The target is a response regulator receiver protein from Niabella: MKTGKEIFIVDDDSIHRLLMSKLFARQNKGYKLDFFENGQKAMDVLETAIADNPSGIPDIILLDIEMPVMNGWQFMNKYRLLPPEIKDRISVYMVSSSFSDEDQERVKSYPEIVDYIVKPLRIEKIIELMN

The starting binder is an antibody Fv, with its heavy and light chains each numbered sequentially: VH: QVQLVQSGAEVKKPGASVKVSCKASGYTSNISFLNWVRQATGQGLEWMGWMDPDDDDTGYAQKFQGRVTMTRNTSISTAYMELSSLRSEDTAVYYCAREEFDYDSVEFKETMVWGQGTTVTVSS VL: QSVLTQPPSVSAAPGQKVTISCSGSSSNIGSRNVYWYQQLPGTAPKLLIYSNNKRQSGIPDRFSGSKSGTSATLGITGLQTGDEADYYCGTYESDSEITYVFGGGTKLTVL

Predicted starting complex, target first:
């Protein structure tokens, strides 16, 4: 049973994934976190959830830009092809240690992206996203 | 500022175990990531593993799997590293080294702080 | 055999500059922030540089760091006899498990 928000954290950095896990656990808010080391693994699970298990569709995706196999932009190119009723259920945020002017303009070209977040993610921002 | 104070020097026989403590002082609300590192005389630094001193999470270097155990007593802000089946080549100075990750962010502060070291001598 | 490769020693006269290299791979230096440590004789290591090129509080600006590709460099200018020490690079390495790797260390002699 889903009692809190479910969040996909898509980031190739195992250290960052561990630290995110610990930060959310200390909030003690019953969040469900799913970690993916690249965009392809996150997309595979998302597509499976859409087909077979709608309760596995996340509320939020925190999507890092730089990743092997499928980077954040490549993920968004596939994501934008999903049915609108699915995308309406998900808030997507792009995450990076820095955003160039080009990256900032590119974010605007994807209406599916709610906003971008510059690392390090701050707890007050995370709380804001969950409310 | 966090300071790390380690237990005193130990002399052990081969086959015994040693348990080194690392006590943190100078409170912080930040999440901690503690490394254990050793250094034999005239040698380089050798990483042994990591632990969260406030949790049960640990990771051990492959070389020490099966011989090292890291534990904690959070009520006294103390972490422990125990090395069993000691050999003469385990003679070294053992350090704890703590990174903190800012409670307000998902990032290491990258301000790693080292304990003073604990000399462990293993001799027949 | 250390995962990160450093020259075993370097030397220069007082007032001069030295650089200490640290070579790794894509799974460590190529993808992770590099730390530099100074170890004076008989003491615990001390953090000099973090985040590739940022000085720890209290470290003079004659110490600098940089990273390019899978290599990192510690630079020390205006050498002083008190800079004689062992210098180590280090970084996290994370595939399926989190590990930390050190260079073999570089002994700096000020002649």
């Amino acid at each position: 049973m889903k009692t809190g928000k479910e969040i996909f954290i898509v980031d190739d950095d195992s250290i960052h994934r561990l630290l995110m896990s610990k930060l959310f656990a200390r909030q003690n808010k019953g969040y469900k976190l799913d970690f993916f080391e690249n965009g392809q693994k996150a997309m595979d699970v998302l597509e499976t959830a859409i087909a077979d298990n709608p309760s596995g569709i996340p509320d939020i995706i925190l999507l890092d830009i730089e990743m092997p196999v499928m980077n954040g932009w490549q993920f968004m190119n596939k994501y934008r092809l999903l049915p609108p009723e699915i995308k309406d259920r998900i808030s997507v945020y792009m995450v990076s240690s820095s955003f160039s002017d080009e990256d900032q303009e590119r974010v605007k070209s994807y209406p599916e992206i709610v906003d971008y977040i510059v690392k390090p993610l701050r707890i007050e921002k995370i709380i804001e996203l969950m409310n | 500022q966090v300071q790390l104070v380690q237990s005193g020097a130990e002399v052990k026989k081969p086959g015994a175990s040693v348990k080194v403590s690392c006590k943190a002082s100078g409170y912080t609300s930040n999440i901690s990531f503690l490394n254990w590192v050793r250094q034999a005389t005239g040698q380089g630094l050798e990483w042994m593993g990591w632990m969260d001193p406030d949790d049960d999470d640990t990771g051990y270097a492959q070389k020490f799997q099966g011989r090292v155990t890291m534990t904690r007593n959070t009520s006294i802000s103390t972490a422990y590293m125990e090395l069993s089946s000691l050999r003469s080549e385990d003679t070294a100075v053992y350090y704890c080294a703590r990174e903190e990750f800012d409670y307000d962010s998902v990032e290491f502060k990258e301000t790693m702080v080292w304990g003073q070291g604990t000399t462990v001598t293993v001799s027949s | 055999q250390s995962v990160l490769t450093q020259p075993p020693s370097v030397s220069a006269a007082p007032g001069q500059k030295v650089t200490i290299s640290c070579s790794g791979s894509s799974s460590n230096i190529g993808s992770r922030n590099v730390y530099w440590y100074q170890q004076l004789p008989g003491t615990a290591p001390k953090l000099l540089i973090y985040s590739n090129n940022k000085r720890q509080s209290g470290i003079p600006d004659r110490f600098s760091g940089s990273k390019s590709g899978t290599s990192a460099t510690l630079g020390i200018t205006g050498l002083q006899t008190g800079d004689e020490a062992d210098y180590y690079c280090g970084t996290y390495e994370s595939d399926s498990e989190i590990t930390y790797v050190f260079g073999g260390g570089t002994k700096l002699t000020v002649l």

Every structure and every effect on binding described here is a computer prediction, not a measurement.

The first candidate carries heavy D55→W/light I98→M, and it is predicted to bind the target less readily. In the starting design, heavy D55 forms a salt bridge with target K22, while light I98 rests against I15 and L18 on the same target helix. The variant has no reliable bound arrangement, so its contacts cannot be read and neither replacement can be blamed alone. The starting design remains the current lead.

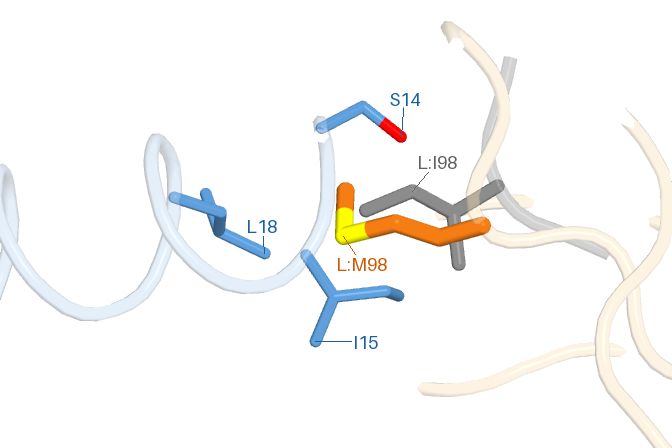
Light I98→M, laid onto the earlier design's pose, is shown beside target S14, I15 and L18, with the old side chain gray, the new one orange and target residues blue. These views use one predicted model apiece and draw its polar contacts as dashes; only those that persist from model to model count as bonds in the text.

Heavy D104→I gives what is likely a poorer binder than the current lead, according to the prediction. This CDR-H3 aspartate makes a backbone-to-backbone hydrogen bond with target I123. Isoleucine has the same backbone groups, yet the variant cannot be placed on the target with confidence, so the contacts do not explain the loss.

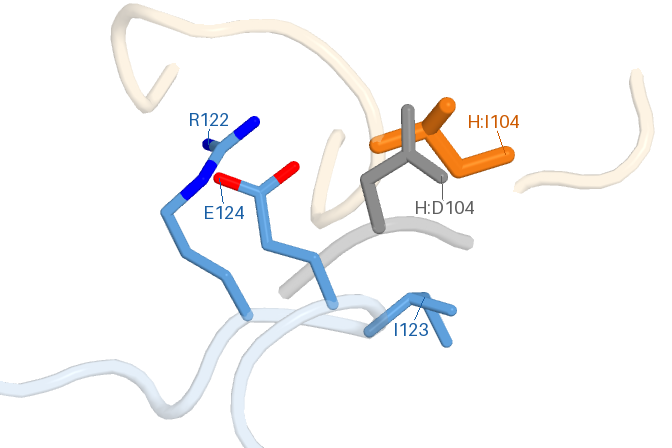
Heavy D104→I is shown with target R122, I123 and E124.

If you make heavy F33→R, predicted binding goes down. The phenylalanine, in CDR-H1, lies against target L18, whereas the arginine variant finds no dependable pose. A charged group is probably a poor partner for leucine, which offers nothing to replace the water that the charge must shed.

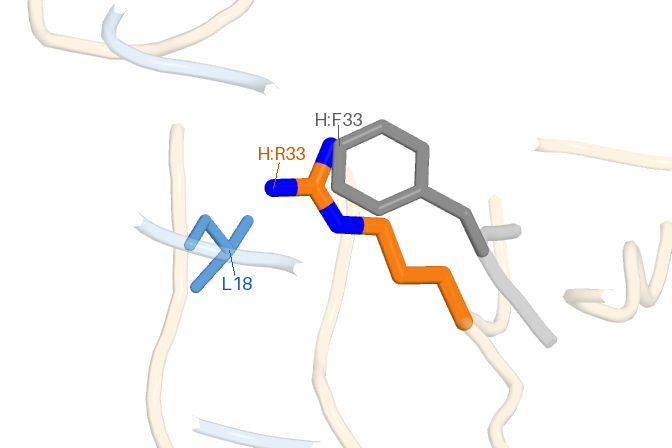
Heavy F33→R is shown next to target L18.

Modelling light R32→S/I98→V suggests far better binding, and this candidate becomes the current lead. In CDR-L1, the arginine's salt bridge with target D13 gives way to a hydrogen bond from serine. In CDR-L3, valine keeps the contacts with target I15 and L18 and adds S14.

The binder also shifts. Heavy S29 gains a backbone hydrogen bond to target R26 and heavy F33 reaches target L19 and K22, while heavy S105 and V106 give up some packing. Two smaller side chains may let the antibody settle more comfortably, though their contributions cannot be separated.

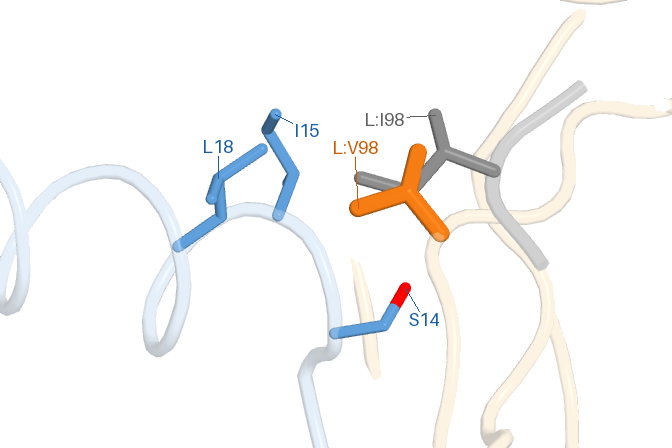
Light I98→V is shown with target S14, I15 and L18.

With heavy S29→N, affinity is expected to stay put. Both residues make the same backbone hydrogen bond from CDR-H1 to target R26, which plausibly depends little on the side chain. A new contact between heavy F108 and target R122 brings no clear benefit, and the lead keeps its serine.

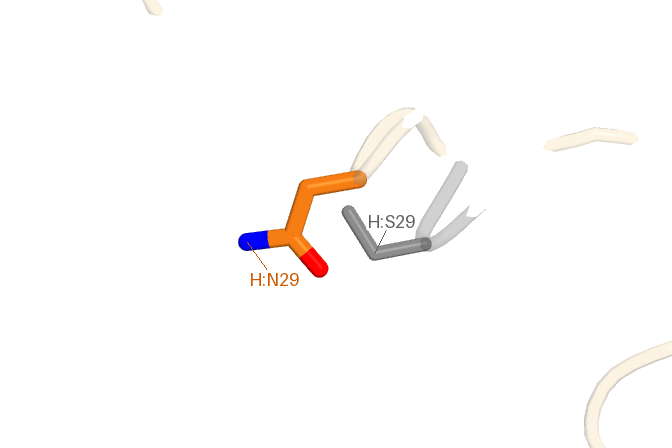
Heavy S29→N is shown with no target residue near enough to be drawn.

Introducing heavy D55→G leaves computed affinity about the same. Glycine removes a CDR-H2 salt bridge with target K22 and makes no lasting contact of its own. Heavy D52 and D57 also pair with that lysine, so a third carboxylate may be dispensable. The current lead is retained.

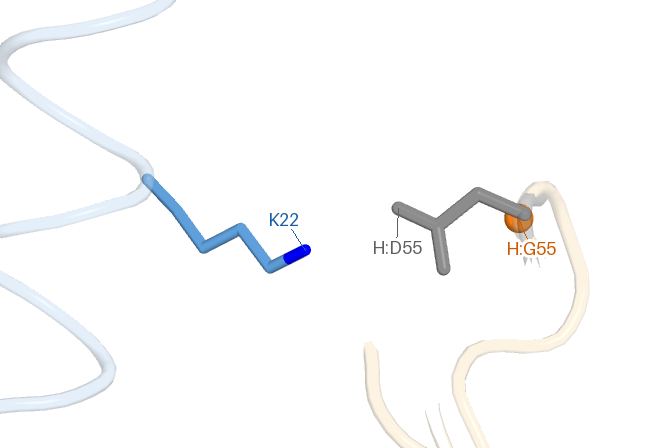
Heavy D55→G is shown beside target K22.

Carrying light S31→Y, the binder is predicted to bind far less readily. The CDR-L1 serine sits against target D12, and tyrosine touches both D12 and D13. Extra contact need not help: a bulky ring may crowd these aspartates or screen them from water. The replacement is dropped.

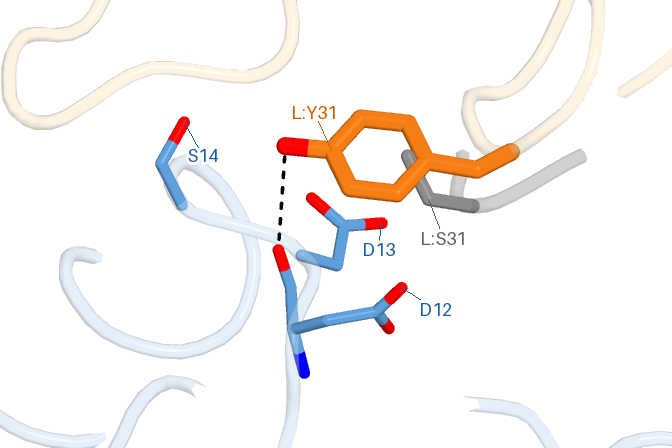
Light S31→Y is shown with target D12, D13 and S14.

Light S94→I yields what is expected to be a far poorer binder than the current lead. This CDR-L3 serine hydrogen-bonds to the backbone of target D12. Isoleucine has no hydroxyl and leans on target S14 instead. The pose moves, and heavy S29 and I31 lose target R26 even as heavy D52 gains a salt bridge to it. The serine probably helps hold the whole binder in position.

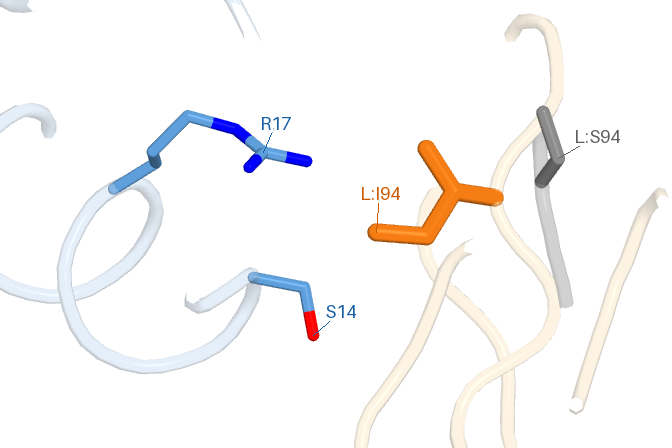
Light S94→I is shown near target S14 and R17, with the old binder laid onto the new pose.

If you make light S32→E, modelled binding goes down. The hydrogen bond to target D13 is replaced by a negative charge close to that aspartate. Glutamate does hydrogen-bond to target S14, but light E93 loses its backbone bond to the same residue, and some CDR-H3 contacts disappear. Repulsion between the carboxylates, perhaps along with the added length, seems to outweigh the new bonds.

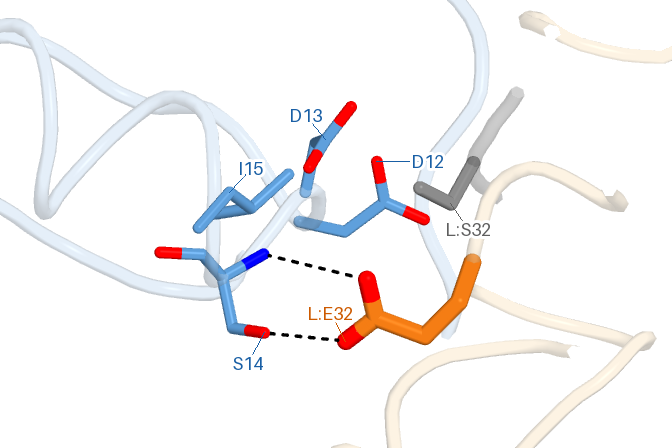
Light S32→E is shown with target D12, D13, S14 and I15.

The prediction for light S32→R/Y92→F points to far poorer binding. In the lead, light S32 bonds to target D13, and light Y92 in CDR-L3 rests on target I15. Restoring the long arginine while removing the tyrosine's hydroxyl leaves no trustworthy pose, and either replacement could be responsible.

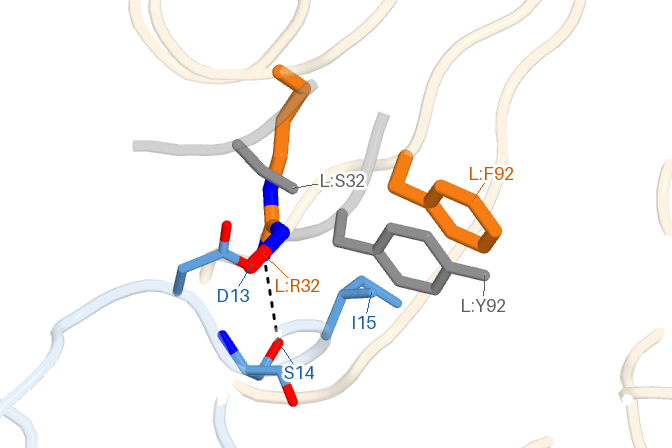
Light S32→R/Y92→F is shown with target D13, S14 and I15.

In the case of light S31→M, affinity is expected to fall sharply. Methionine still touches target D12, but the nearby hydrogen bonds from light S32, E93 and S94 to target D13, S14 and D12, respectively, are lost. Since tyrosine also fares badly here, the position appears to need a small residue that lets its neighbours approach the target.

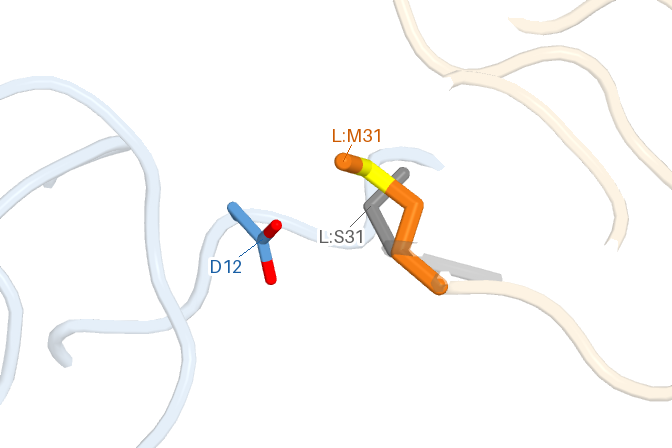
Light S31→M is shown beside target D12.

Introducing heavy F33→Q/light S96→W greatly decreases predicted affinity. Heavy F33 covers target I15, L18, L19 and K22 in the lead, while light S96 in CDR-L3 only grazes target R17 and E37. The variant has no well-defined placement. A polar amide on a hydrophobic patch could be at fault, as could a large ring at the interface's edge.

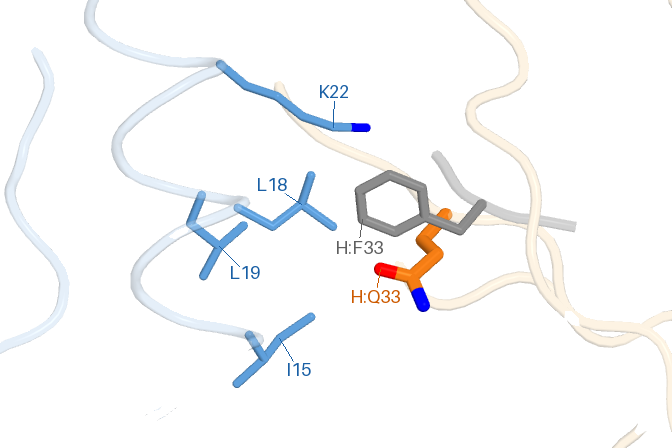
Heavy F33→Q is shown with target I15, L18, L19 and K22.

With heavy F33→L, the binder is predicted to bind more readily, and this becomes the current lead. Leucine retains only target L18 among the ring's partners. Elsewhere, heavy N30 and light S96 gain backbone hydrogen bonds to target R26 and E37, respectively, and heavy F108 meets target R122, while heavy Y103 leaves target P120. Unlike arginine or glutamine, leucine keeps the position hydrophobic, and its smaller size may let the surrounding loops fit better.

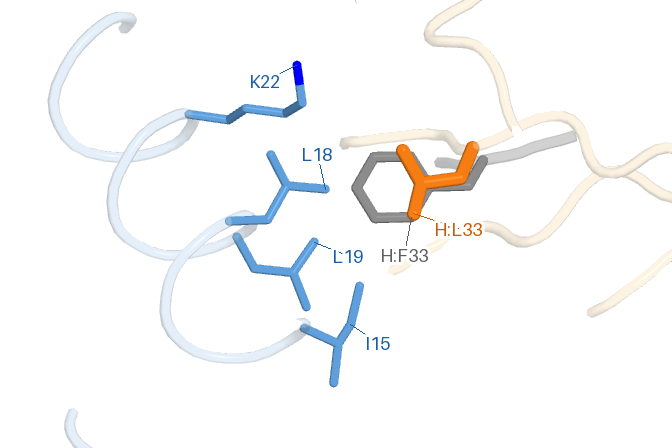
Heavy F33→L is shown with target I15, L18, L19 and K22.

Heavy S29→N, tried on this new background, is computed to be on par with the current lead. The backbone hydrogen bond to target R26 again survives, supporting the idea that the main chain does the work here. Serine stays.

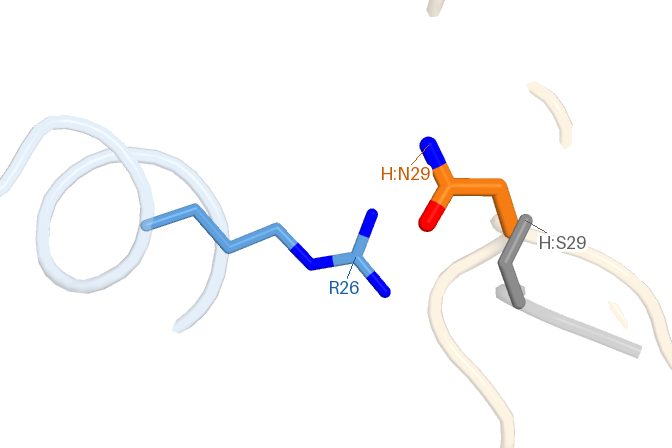
Heavy S29→N is shown beside target R26.

If you make light S32→K/S94→G, predicted binding goes down. Lysine lies against target D13 without the serine's hydrogen bond, and glycine merely brushes target D12 and S14, giving up the bond to the D12 backbone. Light D95 also ends up near the like charge of target D12. The two effects are not isolated, but adding a positive charge beside this acidic loop does not appear to compensate for losing both hydroxyls.

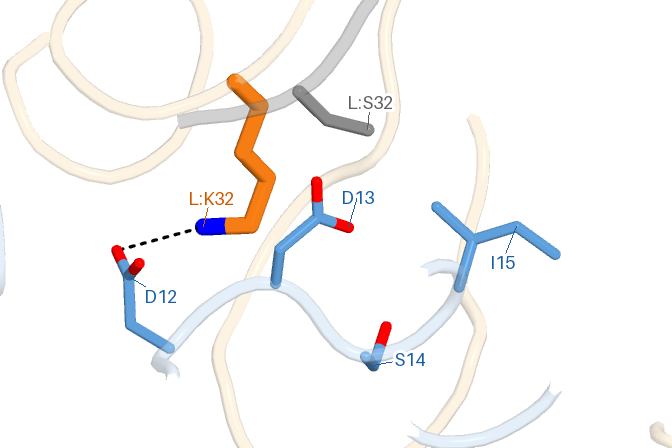
Light S32→K is shown with target D12, D13, S14 and I15.

Modelling heavy F108→Y suggests better binding, and the replacement joins the current lead. The CDR-H3 ring stays against target P120 and R122, with no hydrogen bond to the target seen for its new hydroxyl. Heavy Y103 now reaches target M20, and heavy D104 forms a salt bridge with target R26, while the backbone bonds from heavy N30 and light S96 are lost. The benefit may therefore be indirect, arising from how CDR-H3 sits.

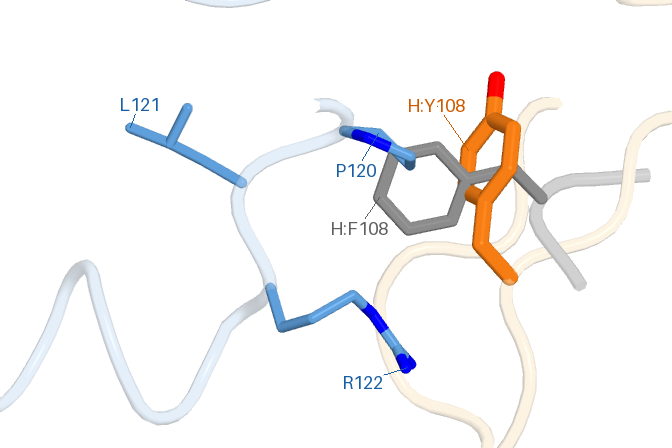
Heavy F108→Y is shown with target P120, L121 and R122.

With heavy I31→W/light D95→R, affinity is expected to drop steeply. In CDR-H1, isoleucine fits against target K22, L23 and R26, whereas tryptophan lies further along the helix on L18, L19 and K22. Heavy L33 loses target L18, perhaps displaced by the large ring, and light V98 loses target I15. The arginine in CDR-L3 keeps the backbone bond to target R17 but reverses the charge beside it. Either replacement may contribute, and neither is kept.

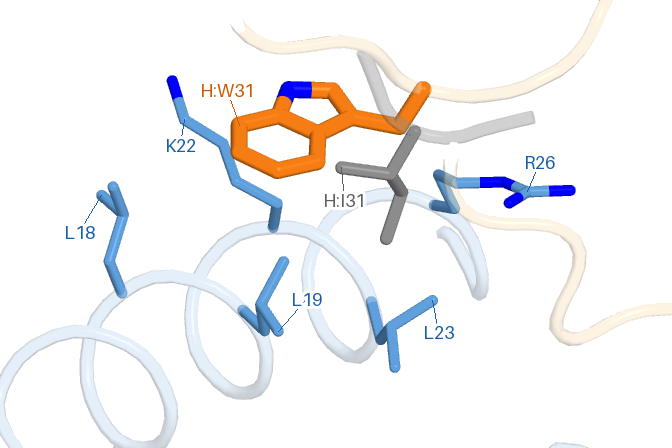
Heavy I31→W is shown with target L18, L19, K22, L23 and R26.

The best design of the series carries heavy F33→L/F108→Y and light R32→S/I98→V, and it is predicted to bind far better than the start: VH: QVQLVQSGAEVKKPGASVKVSCKASGYTSNISLLNWVRQATGQGLEWMGWMDPDDDDTGYAQKFQGRVTMTRNTSISTAYMELSSLRSEDTAVYYCAREEFDYDSVEYKETMVWGQGTTVTVSS VL: QSVLTQPPSVSAAPGQKVTISCSGSSSNIGSSNVYWYQQLPGTAPKLLIYSNNKRQSGIPDRFSGSKSGTSATLGITGLQTGDEADYYCGTYESDSEVTYVFGGGTKLTVL

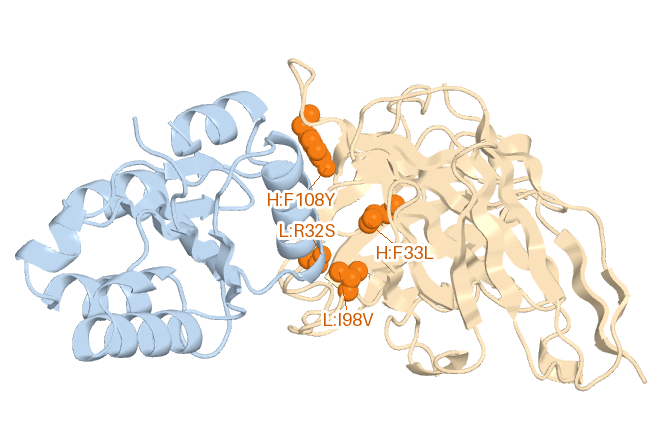
The final complex is shown with the target pale blue, the binder pale orange and the side chains that differ from the start as orange spheres.

On this target, the predictions favor hydrophobic side chains of moderate size along the helix bearing I15, L18, L19 and L23. Heavy I31, heavy L33 and light V98 supply them, flanked by the rings of heavy W50, heavy F101 and light Y92. Target K22 is met by the acidic heavy D52, D55 and D57, although D55 appears dispensable. In CDR-H3, the favored arrangement has tyrosine at heavy 108 against target P120 and R122, backbone hydrogen bonds to R122, and aspartate at heavy 104 paired with target R26.

Around target D12, D13 and S14, the predictions favor small polar residues: serines at light 31, 32 and 94, the latter two making hydrogen bonds. They argue against bulk at light 31 or 94, an acidic side chain at light 32, arginine at heavy 33 and isoleucine at heavy 104. Long basic residues at light 32 and tryptophan at heavy 31 also deserve caution, though they are compared only in combination with other replacements.